User: The target is the PKD domain of human dyslexia-associated protein KIAA0319.

Target sequence: RARAGGRHVLVLPNNSITLDGSRSTDDQRIVSYLWIRDGQSPAAGDVIDGSDHSVALQLTNLVEGVYTFHLRVTDSQGASDTDTATVEVQPD

Starting antibody Fv, with heavy (HC) and light (LC) chains each numbered sequentially: VH: QVQLQQSGPRLVRPSQTLSLTCAISGDSVSNIKASYSWIRQSPSRGLEWLGRTLLQLRWRNEYAVSVKSRITVNPDTSRNQFTLQLNSVTPEDTALYYCARKEKIDIENVKFYWGQGTLVTVSS VL: QSALTQPASVSGSPGQSITISCTGTSSDIGRFEDVTWYQQHPDKAPKVLLYYVDFRPSGVSSRFSGSKSGNTASLTISGLQAEDQADYHCSSKAENDTWVFGGGTKLTVL

Modelled complex:
Amino acid sequence: RARAGGRHVLVLPNNSITLDGSRSTDDQRIVSYLWIRDGQSPAAGDVIDGSDHSVALQLTNLVEGVYTFHLRVTDSQGASDTDTATVEVQPD
Amino acid sequence: QVQLQQSGPRLVRPSQTLSLTCAISGDSVSNIKASYSWIRQSPSRGLEWLGRTLLQLRWRNEYAVSVKSRITVNPDTSRNQFTLQLNSVTPEDTALYYCARKEKIDIENVKFYWGQGTLVTVSS
Amino acid sequence: QSALTQPASVSGSPGQSITISCTGTSSDIGRFEDVTWYQQHPDKAPKVLLYYVDFRPSGVSSRFSGSKSGNTASLTISGLQAEDQADYHCSSKAENDTWVFGGGTKLTVL
């Protein structure tokens, strides 16, 4: 049900990305999206304009490392599902 | 079944190095789904996260600001363990020390493991 | 002196609901959705009750629930039982790849 977009690779100096949750599906209307940064991820990287509560998570200023984000989607009945995306940021 | 077994001294003199070991059984310390932390507890400071090690592209170490200049946390893959070294200890480092493992299979299936705890007294 | 502020104590009667708060700065708790709650009985290691604000590990009662709004996370215990008498701690992922704890809350069941 949740669709977070899977694996991504960036090579520095490219340090921004959008994770797109719009392929998420539900037979009820999806009413919320929440992107949760996994605690094993580096703390670096800025979330633009509260996009972690939006269908598309926008990130900038990423540094080298492996970032894991969990997308939680919640439908109008209160049911939720999760999926995971990763961003591997490699040095130049 | 994963288990954490702590070992190390219970008494350390001021200015010396405190060294503790946490041995893992039932899985590898190199499991990329896991991270390994040292946490201590004292009556005056409560629970305090000291640092962790985890394997991603490479081994990463993260340390609390309060101890960053004195601490090292190292994995030892050949012995399947991880260690704490805390240099230049003072009586304020007296505490109950725990090692811990957080294993994330997926966000809805996270497992937490604690060592048995080691009470370390720093005094002369 | 703790980065996260919890009430020092709370109390409740069996069957009631109680809520324990955990508040810090945006850099200590507000930036991430990565709050963990722990229960600790005397002379025992802490036990994780909730992680990522409101996820429960296998084996943890659904009487424990969590929420977060801005810089404040909350643990709610419904249907309070005598065995819930314990210390409760919160922790959060903070900036600069660090973790911080609250000062702890002693729950008394009357």
């Amino acid at each position: 049900r949740a669709r977070a977009g899977g694996r991504h690779v960036l090579v520095l100096p490219n340090n921004s990305i959008t994770l797109d949750g719009s392929r998420s599906t539900d037979d009820q209307r999806i009413v919320s999206y929440l992107w949760i940064r996994d605690g094993q991820s580096p703390a670096a990287g800025d979330v633009i304009d509260g996009s972690d509560h939006s269908v598309a998570l926008q990130l900038t200023n990423l540094v080298e490392g492996v970032y894991t984000f969990h997308l939680r989607v919640t439908d109008s009945q209160g049911a939720s599902d999760t999926d995971t995306a990763t961003v591997e940021v490699q040095p130049d | 079944q994963v288990q954490l077994q702590q070992s190390g001294p219970r008494l350390v003199r001021p200015s010396q190095t405190l060294s503790l070991t946490c041995a893992i059984s039932g899985d590898s310390v190199s499991n990329i789904k896991a991270s390994y932390s040292w946490i201590r507890q004292s009556p005056s400071r409560g629970l305090e996260w000291l640092g962790r090690t985890l394997l991603q592209l490479r081994w990463r170490n993260e340390y609390a600001v309060s101890v960053k200049s004195r601490i090292t946390v190292n994995p030892d893959t050949s012995r399947n363990q991880f260690t704490l070294q805390l240099n230049s200890v003072t009586p304020e480092d007296t505490a109950l020390y725990y090692c811990a493992r957080k294993e994330k299979i997926d966000i809805e299936n996270v497992k937490f493991y604690w060592g048995q705890g080691t009470l370390v007294t720093v005094s002369s | 002196q703790s980065a996260l502020t919890q009430p020092a104590s709370v109390s409740g009667s069996p069957g009631q609901s109680i809520t324990i708060s955990c508040t810090g700065t945006s850099s200590d708790i507000g930036r991430f959705e990565d709050v963990t709650w722990y229960q600790q009985h005397p002379d025992k290691a802490p036990k994780v009750l909730l992680y990522y604000v409101d996820f429960r590990p296998s084996g943890v009662s659904s009487r424990f629930s969590g929420s977060k709004s801005g810089n404040t996370a909350s643990l709610t215990i419904s249907g309070l039982q005598a065995e819930d008498q314990a210390d409760y701690h919160c922790s959060s992922k903070a900036e600069n790849d660090t973790w911080v704890f609250g000062g702890g809350t002693k729950l008394t069941v009357l």

Expert: All structures and binding effects here are predicted by a model, not measured in a laboratory.

User: HC L54 rests against target Q40. What does HC L54D do?

Expert: Computed binding is about unchanged, so the starting design remains the running best. Aspartate hydrogen-bonds to Q40, but HC R52 and Q56 lose their bonds to the target backbone, perhaps cancelling the gain.

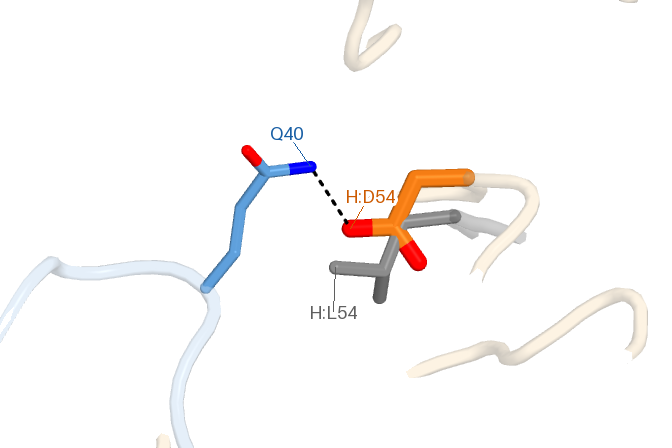
HC L54D beside target Q40, with the old side chain gray, the new one orange and target residues blue. Throughout, dashed lines are the polar contacts of just the one model drawn; the text follows the consensus of the predictions, so the two can differ.

User: HC R52 hydrogen-bonds to the backbone of target G39. What about HC R52S?

Expert: It ranks about the same and is not kept. Serine makes no steady target contact, while HC S35 gains a hydrogen bond to target Q40, which may compensate.

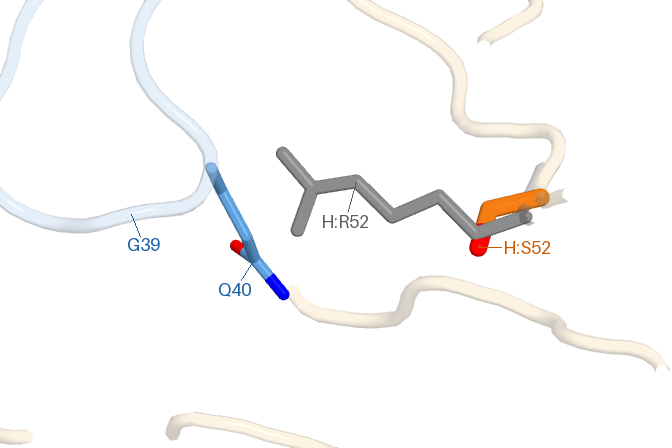
HC R52S near target G39 and Q40.

User: HC K102 only grazes target Q40, and LC E33 lies against target I36. How do HC K102A and LC E33Q fare together?

Expert: Predicted binding is stronger, and this variant becomes the running best. Both positions keep those contacts, while HC K104 loses its packing against target H70. Removing two charges may make the interface cheaper to bury, but neither mutation can be credited alone.

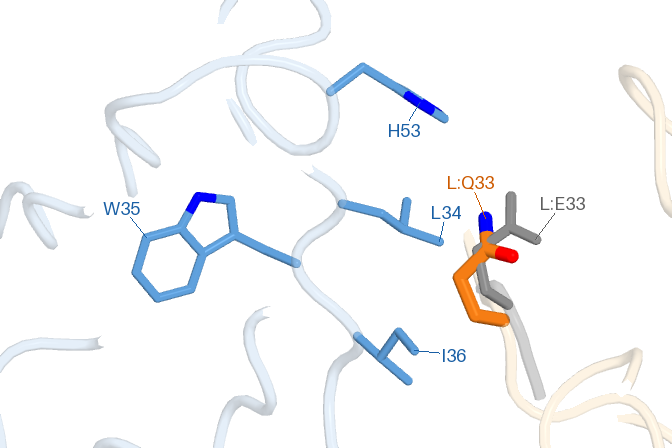
LC E33Q with target L34, W35, I36 and H53.

User: HC E108 hydrogen-bonds to target T82. What happens with HC E108D?

Expert: Computed binding goes down, so glutamate stays. Aspartate keeps the bond, but HC I107 leaves target I36. The shorter side chain may pull CDR-H3 into a less favorable fit.

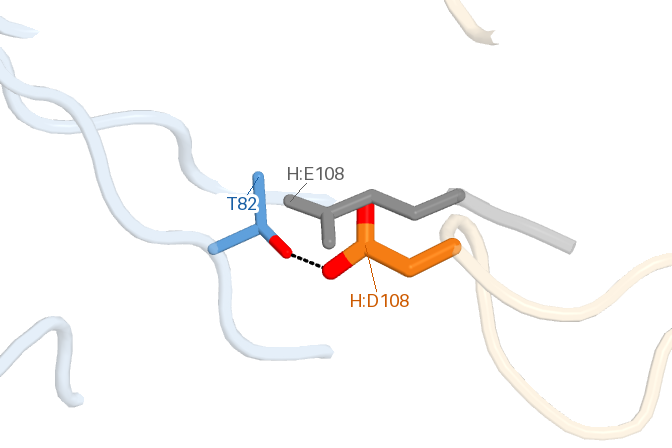
HC E108D beside target T82.

User: HC Q56 bonds to the backbone of target Q40 and touches V66, while HC L57 contacts target V66 and E88. What about HC Q56G with L57F?

Expert: The ranking hardly moves, and neither is carried forward. Glycine gives up the glutamine's contacts, while phenylalanine covers target G65 as well as V66 and E88. The loss and gain may balance.

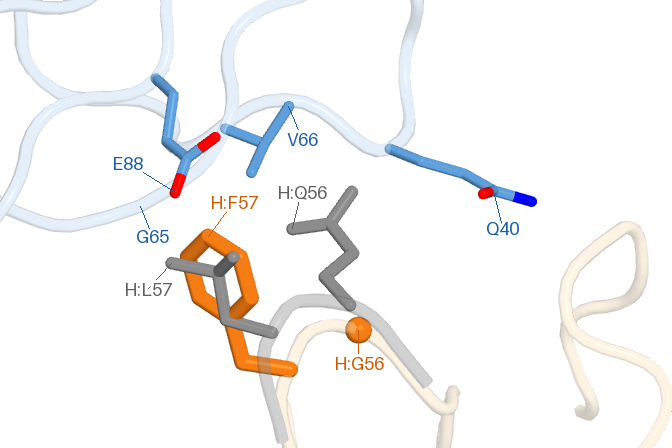
HC Q56G and L57F with target Q40, G65, V66 and E88.

User: LC W99, in CDR-L3, sits against target G39. What does LC W99Y do?

Expert: It is predicted to boost binding greatly and joins the running best. Tyrosine hydrogen-bonds to the G39 backbone. Glycine has no side chain to pack against, so a smaller ring with a hydroxyl probably suits this loop better.

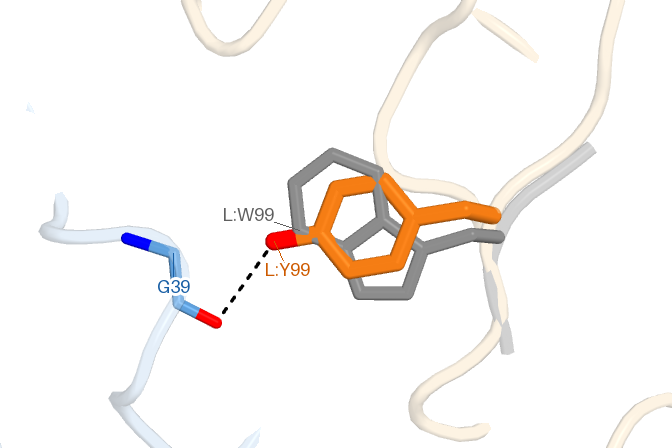
LC W99Y beside target G39.

User: LC K93 bonds to the backbone of target G39 and S41 and touches A43. How does LC K93M fare?

Expert: The modelled interaction gets weaker, and the mutation is dropped. Methionine contacts target R37 and A43 but loses both backbone bonds. The salt bridge from HC K104 to target D38 also disappears, as does some HC I107 packing, and these wider losses may contribute.

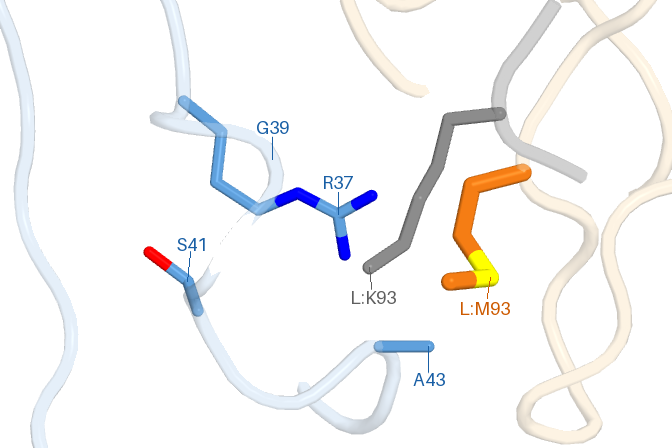
LC K93M with target R37, G39, S41 and A43.

User: LC Q33, in CDR-L1, touches target I36. What about LC Q33I?

Expert: This variant ranks worse, so glutamine stays. Isoleucine reaches target L34 and I36, but HC I107 and LC Y52 both lose contact with I36. Branching near the backbone may disturb the packing around this target strand.

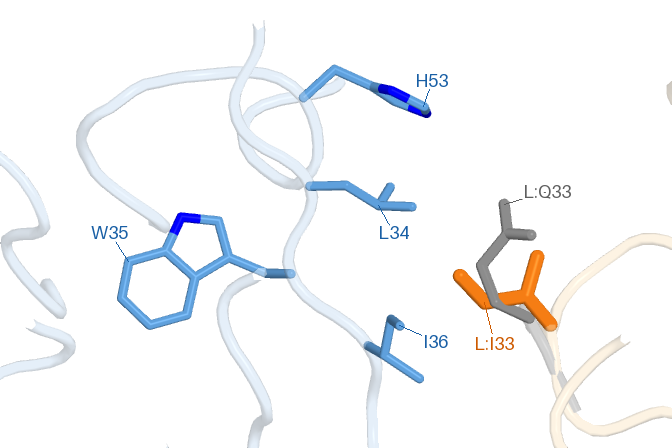
LC Q33I with target L34, W35, I36 and H53.

User: And LC Q33F, at that same contact with target I36?

Expert: Predicted binding holds about level, leaving the running best as it is. Phenylalanine also contacts target L34 and I36, without costing its neighbors their contacts. Extra hydrophobic surface alone seems to bring little here.

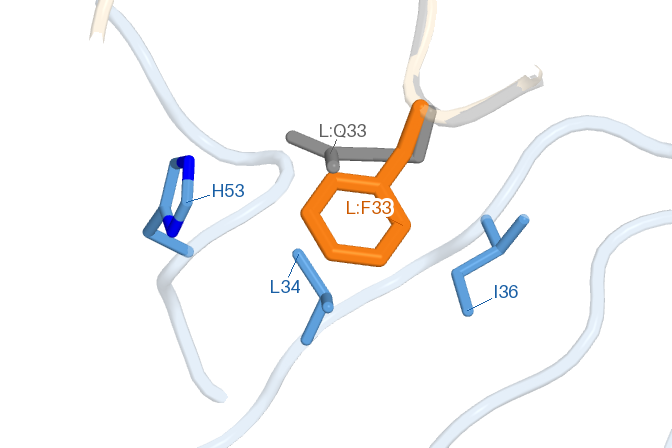
LC Q33F with target L34, I36 and H53.

User: HC A34, in CDR-H1, scarcely reaches target Q40. What does HC A34S change?

Expert: Computed binding stays much the same, and alanine is retained. Serine also just brushes Q40, so its hydroxyl probably finds no useful partner on the target.

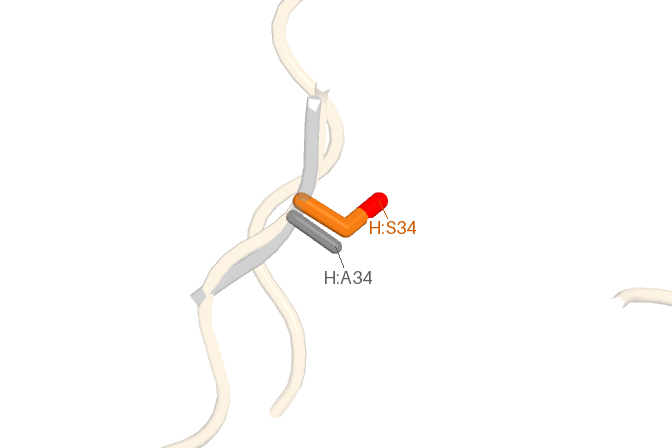
HC A34S, with no target residue close enough to be drawn.

User: LC K93 still bonds to the backbone of target G39 and S41 and touches A43. What about LC K93L?

Expert: It ranks slightly better and becomes the running best. Leucine lies against target R37 and A43, and the pose shifts. The HC K33 backbone now bonds to target Q40, and HC R52 bonds to the target S41 backbone, although it also nears the like charge of R37. Hydrogen bonds from HC R60 to target Q40 and from HC E108 to target T82 are lost.

Methionine touches the same two target residues yet ranks worse, so those contacts do not explain the gain. Leucine's shape may suit the shifted pose.

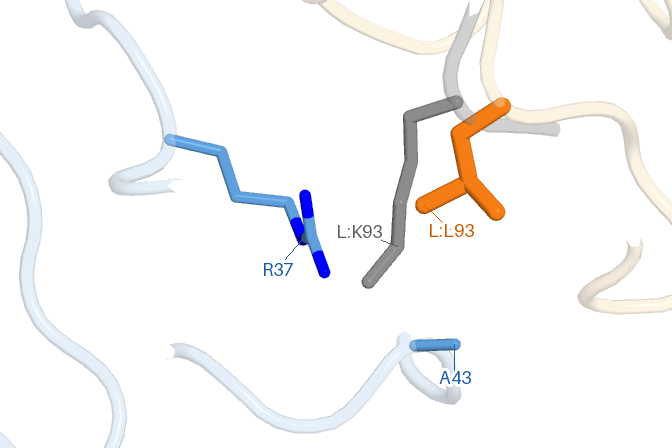
LC K93L with target R37 and A43, the old binder laid onto the new pose.

User: LC Q33 now touches target L34 and I36 and hydrogen-bonds to H53, while LC Y99 bonds to target R37. What if LC Q33E and Y99W restore the starting residues?

Expert: Predicted binding is far weaker, and neither is kept. Glutamate contacts target L34 and still bonds to H53, but leaves I36. Tryptophan rests against target A43 without bonding to R37, and LC L93 loses A43. The earlier W99Y result suggests that losing tyrosine matters, though this variant cannot separate the two mutations.

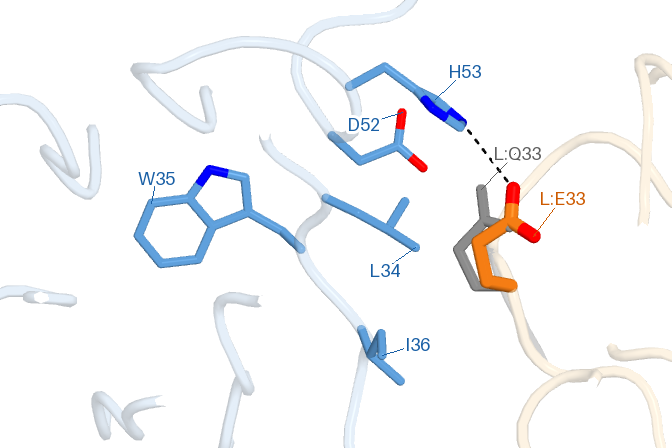
LC Q33E with target L34, W35, I36, D52 and H53.

User: HC R52 bonds to the backbone of target G39 and S41, close to the positive charge of R37. How does HC R52I fare?

Expert: Computed binding goes down sharply, so arginine stays. The model cannot place this variant reliably, leaving no contacts to interpret. Serine is tolerated in the starting design, so either the shifted pose may depend more on arginine's bonds, or isoleucine may fit poorly.

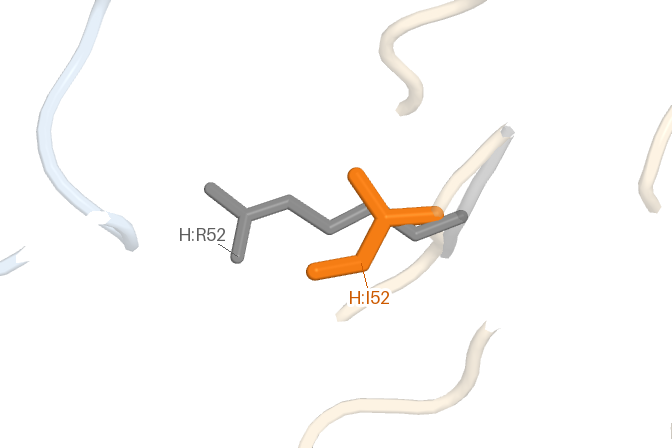
HC R52I, the old binder laid onto the new pose, with no target residue close enough to be drawn.

User: What about LC Q33Y, replacing the glutamine that touches target L34 and I36 and bonds to H53?

Expert: It is predicted to diminish binding greatly and is set aside. Tyrosine keeps the packing but loses the H53 bond, and the bonds from HC K33 to target Q40 and HC R52 to target S41 go too. Since phenylalanine is tolerated before the pose shifts, the newer arrangement may have less room for a ring.

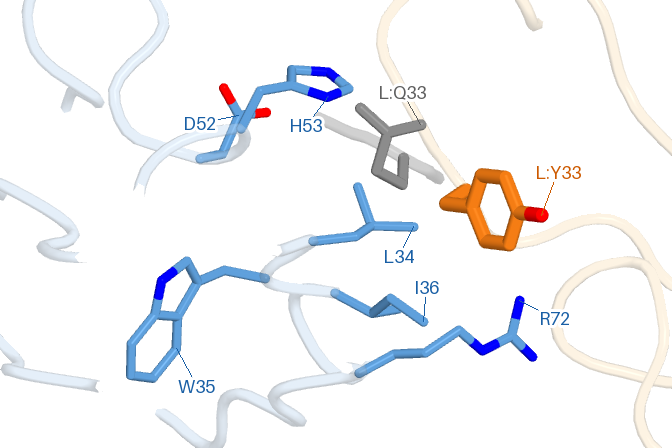
LC Q33Y with target L34, W35, I36, D52, H53 and R72.

User: Which design is best overall?

Expert: The one carrying HC K102A with LC E33Q, K93L and W99Y. It ranks far better than the start, and its interface is predicted with confidence.

Its sequence: VH: QVQLQQSGPRLVRPSQTLSLTCAISGDSVSNIKASYSWIRQSPSRGLEWLGRTLLQLRWRNEYAVSVKSRITVNPDTSRNQFTLQLNSVTPEDTALYYCARAEKIDIENVKFYWGQGTLVTVSS VL: QSALTQPASVSGSPGQSITISCTGTSSDIGRFQDVTWYQQHPDKAPKVLLYYVDFRPSGVSSRFSGSKSGNTASLTISGLQAEDQADYHCSSLAENDTYVFGGGTKLTVL

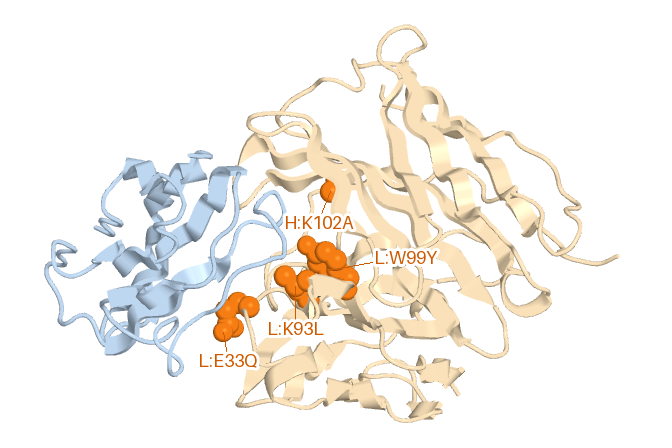
The whole final complex, with the target pale blue, the binder pale orange and side chains that differ from the start as orange spheres.

User: What does this target want from a binder?

Expert: The predictions favor hydrogen-bonding partners for target R37 and the loop that follows it. The clearest preference is tyrosine over tryptophan at LC 99. In the final pose, they also favor arginine at HC 52 for the loop backbone, glutamine at LC 33 beside target L34, I36 and H53, and, slightly, leucine at LC 93. Alanine at HC 102 is supported only together with LC E33Q.

Modelled salt bridges surround this center: HC R58 and K104 pair with target E64 and D38, and LC R31, D34 and D54 with target D46, R37 and R72. LC F32 adds packing against target R37, V47 and F69, and LC Y52 against target I36 and D38. No variant tests these binder positions.

The predictions argue against isoleucine at HC 52, aspartate at HC 108, methionine at LC 93, and isoleucine or tyrosine at LC 33. Each preference depends on the surrounding design, so it needs checking again whenever the pose shifts.